Swapping side chains on a minibinder for a thioredoxin family protein

The target is a thioredoxin family protein from the Bacteroidota/Chlorobiota group.

Target sequence: MKRLSFYFYPIFFAIILSQIFYGCSAPKKIAVKVNEHMEVGWTPRTIFQSPSYASWFDTAYSNYEPEFEYIENLKVMQENVEIIVVYATWCSDSKREMPRFFKIMDEIKFPPDRITLIAVDRTMKIPEGIKDEYGITNVPTFIIKYKDMEIGRIIENPKETIEHDLYEYLSPFFPSN

Starting binder sequence: MTEEEKERYQDIMIELFFEWLESQGLDPSKMSSLEKREWYKKLFMGDYPEEKEEVFAEAFRRLAE

The predicted pose of the binder on its target:
């Protein structure tokens, strides 16, 4: 039940989000409207299907070929893993890495309900709780958690590839053999 | 490894990580998520290669009990 947080913006949310908090799962409507302009907000993945994003998202998604070895390992490295992603549709690093991230998540069949997506606008406004807990300064930031403990993060671009970096962070908890 | 053994191994790894933090003079119950992440990285991806290997060895030893 972490997907729709009770993050409250009394000034802005009073107009737009009253129905969102009450319905907790009425996310379909919220997803489409939220993508237009939220100061800070949780988004569904379907935001990337909108016309303004789909062209670059779909092309990069289709063109990315994750490294097979890491994909096979990651398929069995998912228990108790959660990923928080802070990103921006206007940021070139996010436009590059978000399709790659989702290609990898799809190939390993990572549960969507364990991925939290947080979009930021050009002012870099982040929900107060997330900013305080994680100290986000750049986008995209992928925060990898195991049993609620942050074990790693990828900031702007991976050290190697996203799938390689994920493997390195997770492997202490998932022995190969 | 059975699913039960995998779960036990993972619990042991968390225990060993917290024990290692204590050996560094830290109290895991008082550390923020960010602080724990920085020390996790130091142990598994940084400057403690011998301690990392000792943690793996001890984890498998406890699993075999």
């Amino acid at each position: 039940m972490k997907r729709l947080s009770f993050y409250f913006y009394p000034i802005f949310f009073a107009i737009i989000l009253s129905q969102i908090f009450y319905g907790c799962s009425a996310p379909k409507k919220i997803a489409v409207k939220v993508n237009e302009h939220m100061e800070v907000g949780w988004t569904p993945r379907t935001i990337f299907q909108s016309p303004s994003y789909a062209s670059w998202f779909d092309t990069a998604y289709s063109n990315y070929e994750p490294e097979f070895e890491y994909i096979e390992n990651l398929k069995v490295m998912q228990e108790n893993v959660e990923i928080i992603v802070v990103y921006a549709t206007w940021c070139s690093d996010s436009k590059r890495e978000m399709p790659r991230f989702f290609k990898i998540m799809d190939e390993i069949k990572f549960p969507p309900d364990r991925i939290t997506l947080i979009a930021v606008d050009r002012t870099m406004k982040i929900p107060e709780g997330i900013k305080d807990e994680y100290g986000i300064t750049n986008v995209p930031t992928f925060i990898i958690k195991y049993k609620d403990m942050e074990i790693g993060r990828i900031i702007e671009n991976p050290k190697e590839t996203i799938e390689h970096d994920l493997y390195e962070y997770l492997s202490p908890f998932f022995p190969s053999n | 490894m059975t699913e039960e053994e995998k779960e036990r191994y993972q619990d042991i790894m968390i225990e060993l990580f917290f024990e290692w933090l204590e050996s560094q003079g830290l109290d895991p119950s008082k550390m923020s998520s960010l602080e724990k992440r920085e020390w996790y990285k130091k142990l598994f991806m940084g400057d403690y290669p011998e301690e990392k290997e000792e943690v793996f060895a001890e984890a498998f030893r406890r699993l075999a009990e």

Every structure and outcome here is a computer prediction, and none has been measured.

The first variant combines Y9W and D11E in the binder's first helix, and predicted binding is reduced. One swap enlarges an aromatic ring and the other lengthens an acidic side chain. Neither this variant nor the starting design settles into a reliable position on the target, so contacts cannot explain the drop. The starting design remains the baseline, the design each variant is built from and compared with.

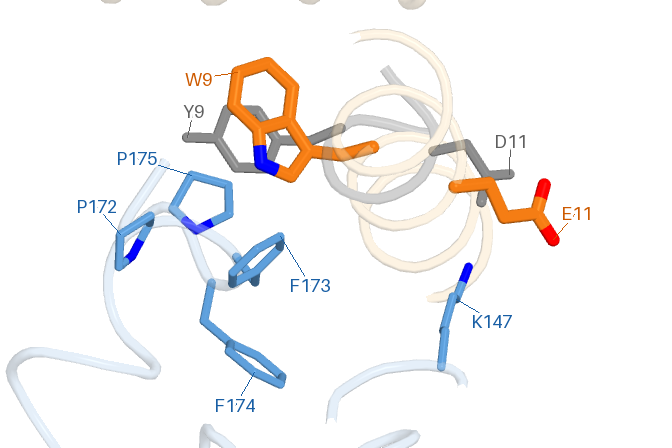
Y9W and D11E near target K147 and P172 to P175, with old side chains in gray, new ones in orange and target residues in blue. Here and below, any dashes link polar atoms that lie close in one sampled model; the text follows the consensus of the predictions, so the two can differ.

Q10W with F18Y, also in the first helix, scores below the baseline. A flexible amide gives way to a bulky indole, and a phenyl ring gains a hydroxyl. The binder's placement is still uncertain, and neither swap is kept.

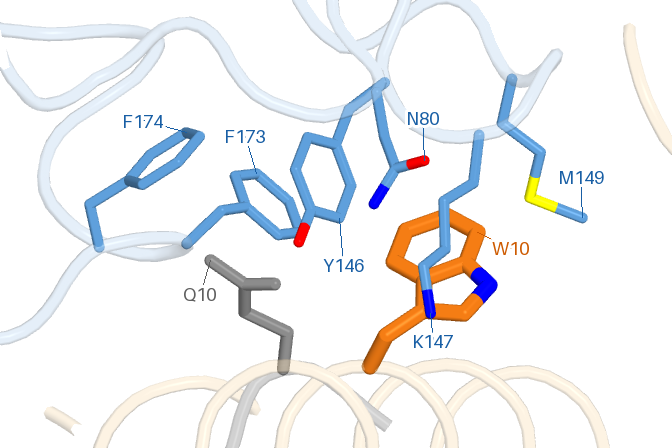
Q10W with target N80, Y146, K147, M149, F173 and F174.

Pairing Y9L with F17Y is predicted to impair binding. This removes an aromatic ring at one position of the first helix and makes another more polar. With no dependable model of the complex, there is no telling which change matters.

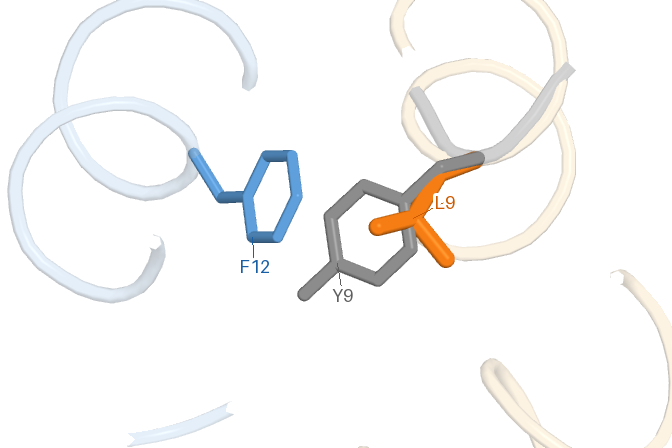
Y9L beside target F12, with the old binder superimposed on the new pose.

With F17I in the first helix and Y40M in the second, predicted binding is essentially unchanged. Both replace rings with nonaromatic hydrophobic side chains. A tie between two poorly placed designs says little about what either position needs, and the baseline stays.

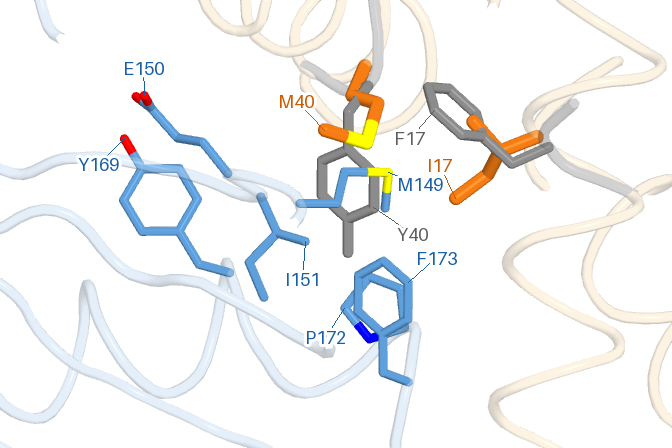
Y40M and F17I with target M149, E150, I151, Y169, P172 and F173.

Predicted affinity falls when M13E is combined with F18Y. Both swaps make the first helix more polar, but again there is no trustworthy interface from which to read a cause.

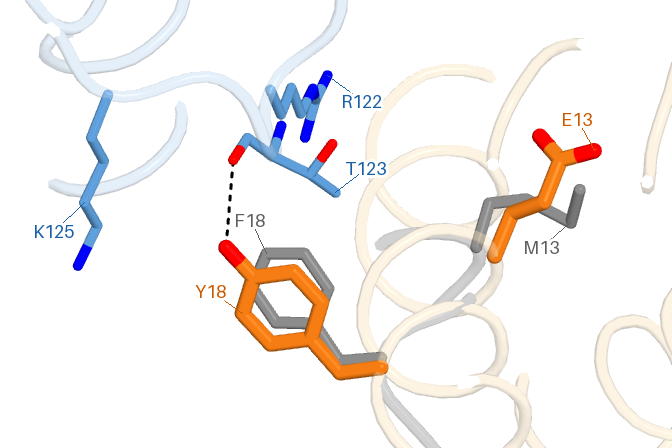
F18Y and M13E near target R122, T123 and K125, with the old binder superimposed on the new pose.

The single swap I14L is predicted to improve binding greatly. The binder now takes up a well-defined position, with L14 in its first helix resting against target M149, on a strand, and F173, on a helix. Isoleucine and leucine have the same atoms, but isoleucine branches right beside the backbone, while leucine branches one carbon farther out and is more comfortable in a helix. That shape plausibly fits these hydrophobic target residues better, though there is no reliable earlier pose for comparison. This variant becomes the baseline.

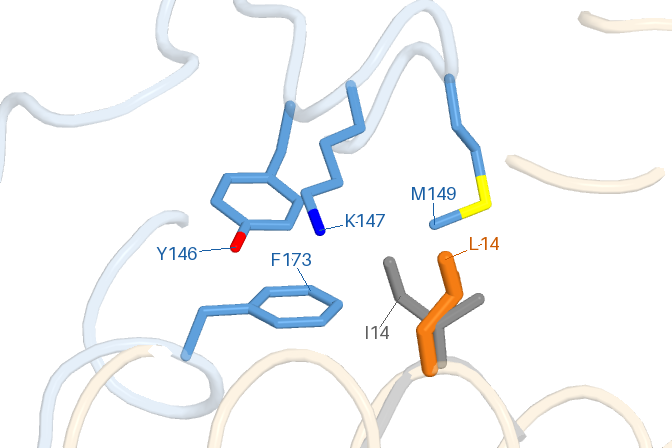
I14L with target Y146, K147, M149 and F173.

M13E, now on its own, makes predicted affinity fall sharply. In the baseline, binder M13 lies against target P172 and F173, and with glutamate there the binder no longer has a convincing pose. Proline and phenylalanine rings offer nothing to compensate a carboxylate for the water it must shed, which probably accounts for the loss. M13 is retained.

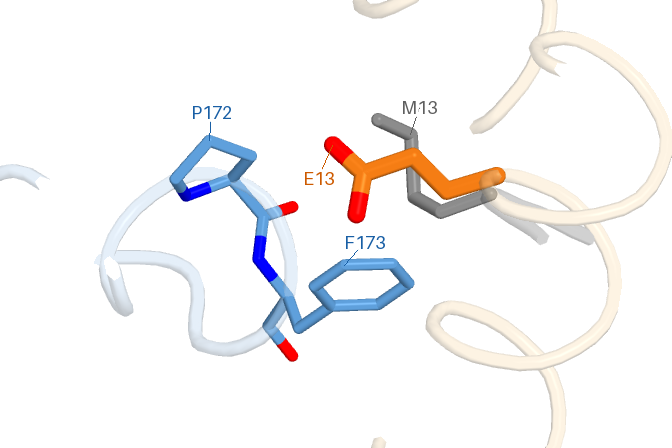
M13E with target P172 and F173, the variant superimposed on the earlier design's pose.

A variant carrying Q10R and Y48F scores above the baseline. Binder Q10 touches target Y146 and hydrogen-bonds both to it and to the backbone of F173. R10 gives up the backbone bond but keeps the bond to Y146, and lies along target E79, Y146, F173 and F174. Arginine's long chain and flat guanidinium group are well suited to such aromatic surroundings. Elsewhere, binder E3 is no longer close to the like charge of target E79, and binder M1 leaves target P175.

Binder position 48, in a loop, makes no lasting contact with the target as either residue. R10 is therefore the likelier source of the gain, although the swaps are not tested apart. Both are carried forward.

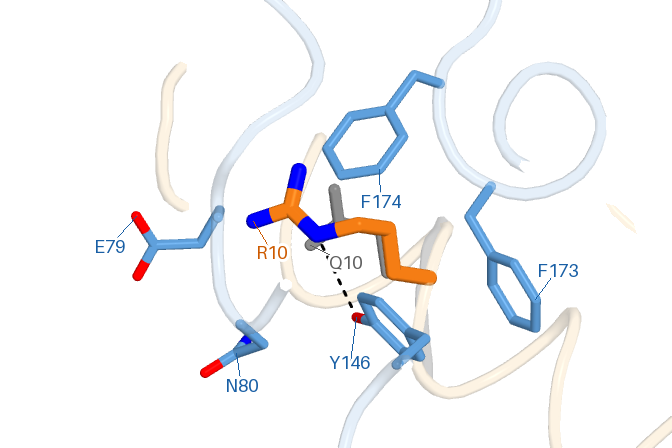
Q10R with target E79, N80, Y146, F173 and F174.

With R10K, predicted binding is greatly reduced. Lysine still lies against target Y146, F173 and F174 and even forms a salt bridge with E79, but the hydrogen bond to Y146 disappears. Binder E7 also comes near target E79, an unfavorable pairing of acids, while binder M1 regains target P175 and binder S33 hydrogen-bonds to target E133. A positive charge alone appears insufficient here, and arginine's broad, hydrogen-bonding tip may be what suits the site. R10 stays.

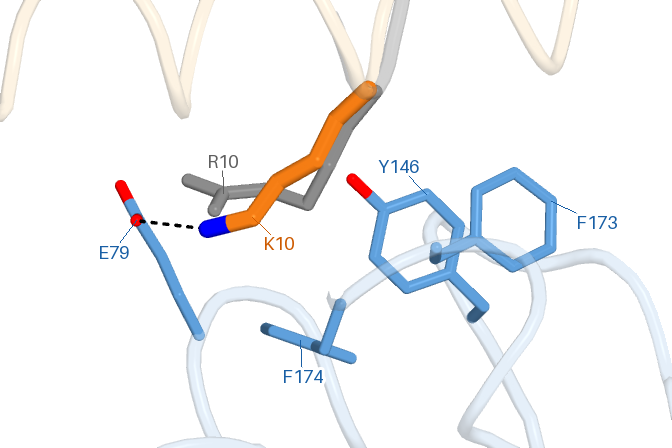
R10K with target E79, Y146, F173 and F174.

Together, W20F and R37A bring a large rise in predicted affinity. Binder R37, in the second helix, lies across the target strand from E150 to R153. It forms a salt bridge with E150 but also sits near the positive charge of R153. The much smaller A37 touches just E150 and I151, and new contacts appear between binder L34 and target R153 and between binder Y40 and target Y169.

A reasonable reading is that removing bulk and charge repulsion lets the second helix settle better, which outweighs the lost salt bridge. Position 20 in the first helix has no persistent target contact before or after, but it could act through the binder's own fold, so the credit belongs to the pair. Both swaps enter the baseline.

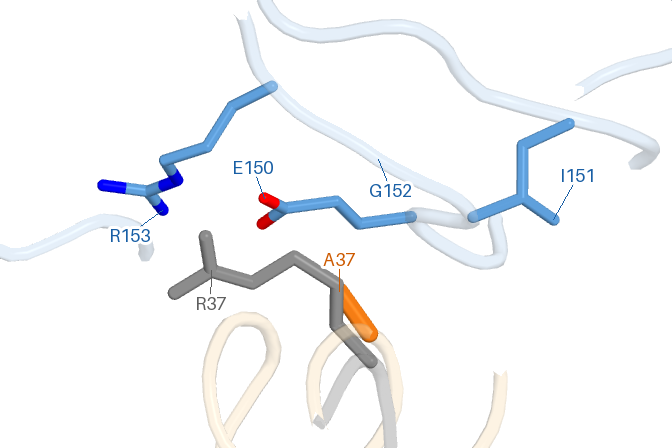
R37A with target E150, I151, G152 and R153.

K6G leaves predicted binding about where it was. Binder K6, early in the first helix, only grazes target N177, and glycine makes no regular contact. Nearby, binder E7 gains a hydrogen bond to target N80 and a salt bridge with K147, and binder D11 takes over from R10 in hydrogen-bonding to target Y146. Binder A37 loses touch with target I151. These changes may offset one another, and the K6 side chain seems to contribute little. The swap is not kept.

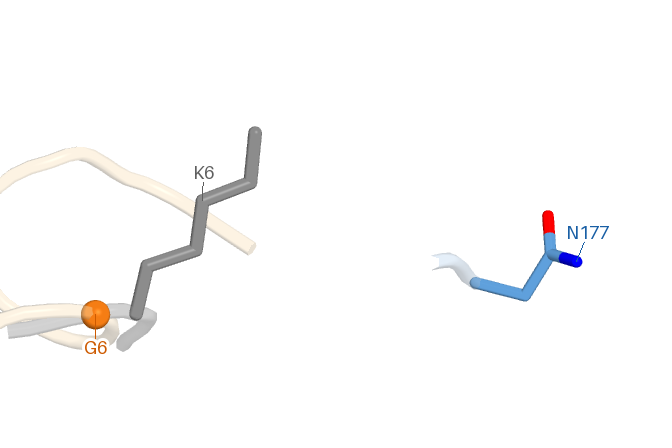
K6G with target N177.

The combination of E7L and F44L scores far below the baseline. Binder E7 has no stable target contact, and L7 merely brushes target E79, N80 and Y146. In the second helix, L44 still meets target P172 as F44 does, but its neighbors shift. Binder Y40 loses target Y169 and picks up M149, binder M45 loses target E168, and binder A37 loses target I151. The F44 ring may help seat this whole helix, although the leucine at position 7 could share the blame. Both swaps are dropped.

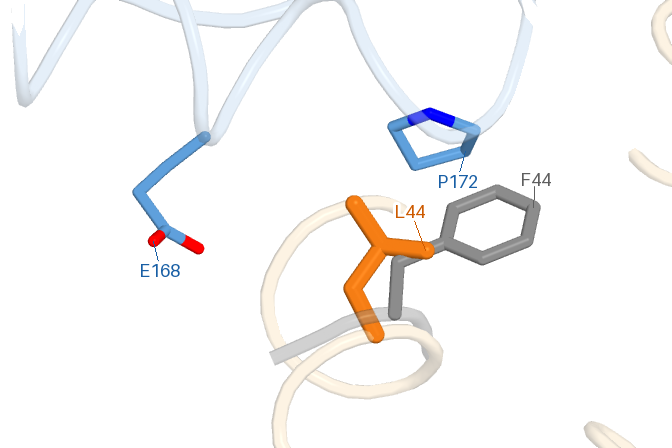
F44L with target E168 and P172.

For E7S, predicted binding is practically unchanged. Serine, like glutamate, does not engage the target consistently. The pose shifts, with binder F44 gaining target F173 and binder Y40 losing target Y169. The charge at position 7 seems dispensable, and the baseline stands.

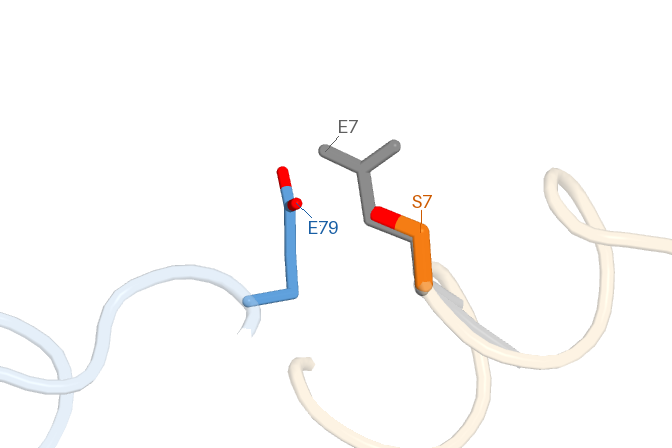
E7S with target E79.

E7H scores about level with the baseline. Unlike the glutamate, histidine touches target E79 and hydrogen-bonds to it. A bond at the edge of an interface competes with water, which may be why it brings no clear gain, and E7 is retained. That position 7 accepts both serine and histidine points tentatively to F44L as the costly swap earlier, though neither polar residue is a true test of leucine.

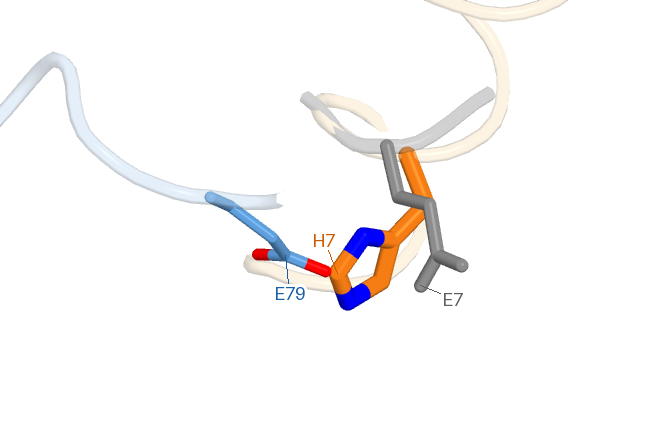
E7H with target E79.

R10E with F17L is predicted to impair binding severely. Binder E10 hydrogen-bonds to target N80 and Y146 and still touches Y146, but it loses arginine's contacts with F173 and F174 and brings a negative charge close to E79. Binder L17 lies against target M149 just as F17 does, while binder S33 loses target Y134. Repulsion and lost aromatic contact at position 10 are the most evident explanation, though the smaller residue at 17 may contribute. Keeping a hydrogen bond to Y146 is apparently not enough, and neither swap is kept.

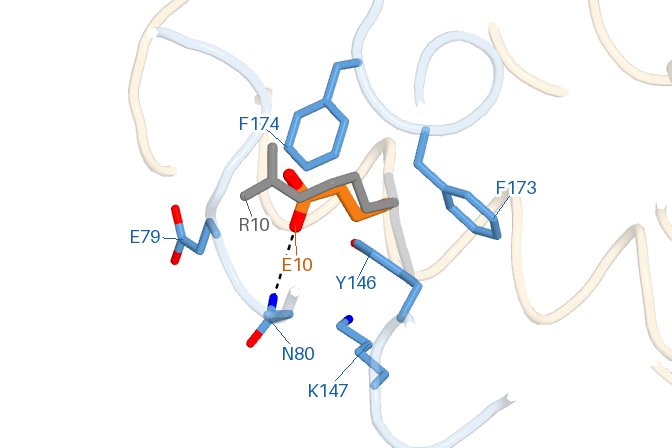
R10E with target E79, N80, Y146, K147, F173 and F174.

The best design overall carries Q10R, I14L, W20F, R37A and Y48F. It has a confidently modelled interface and is predicted to bind far better than the starting design.

Final binder sequence: MTEEEKERYRDIMLELFFEFLESQGLDPSKMSSLEKAEWYKKLFMGDFPEEKEEVFAEAFRRLAE

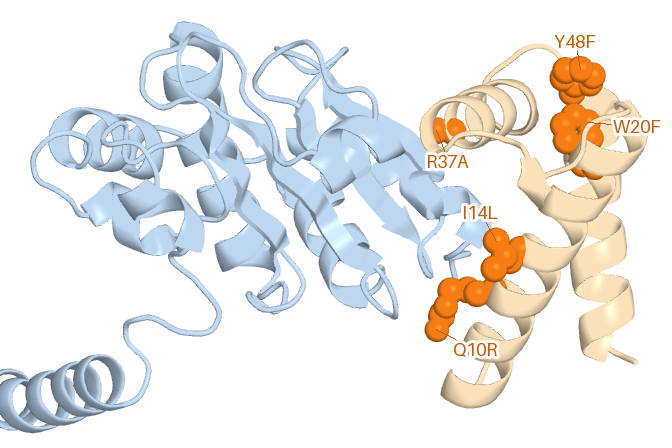
The whole final complex, with the target in pale blue, the binder in pale orange and side chains that differ from the start as orange spheres.

The predictions favor a binder that covers the target's hydrophobic surface around M149, I151, Y169, P172 and F173. In the binder's first helix, the clearest preferences are leucine at 14, methionine rather than an acid at 13, and arginine at 10, lying along target Y146, F173 and F174. Binder F17 and F18 add cover for target M149, Y9 touches F173 and P175 and hydrogen-bonds to the P172 backbone, and D11 forms a salt bridge with K147, although none of these is tested alone.

In the second helix, the predictions lean toward a small, uncharged residue at 37, facing the target strand, and toward keeping phenylalanine at 44, both on the evidence of paired swaps. Binder Y40 spans target I151, Y169, P172 and F173 and hydrogen-bonds to the Y169 backbone. Binder M45 covers target E168 and Y169, and F56 from the third helix joins the cluster on P172.

Binder positions 6 and 7 offer little predicted gain in the swaps tried. The changes to avoid are a negative charge against target P172 and F173, lysine or probably an acid at binder position 10, and probably a long, positive side chain beside target R153. On this target, the predictions favor well-fitting hydrophobic and aromatic contact over an extra salt bridge or hydrogen bond at the rim.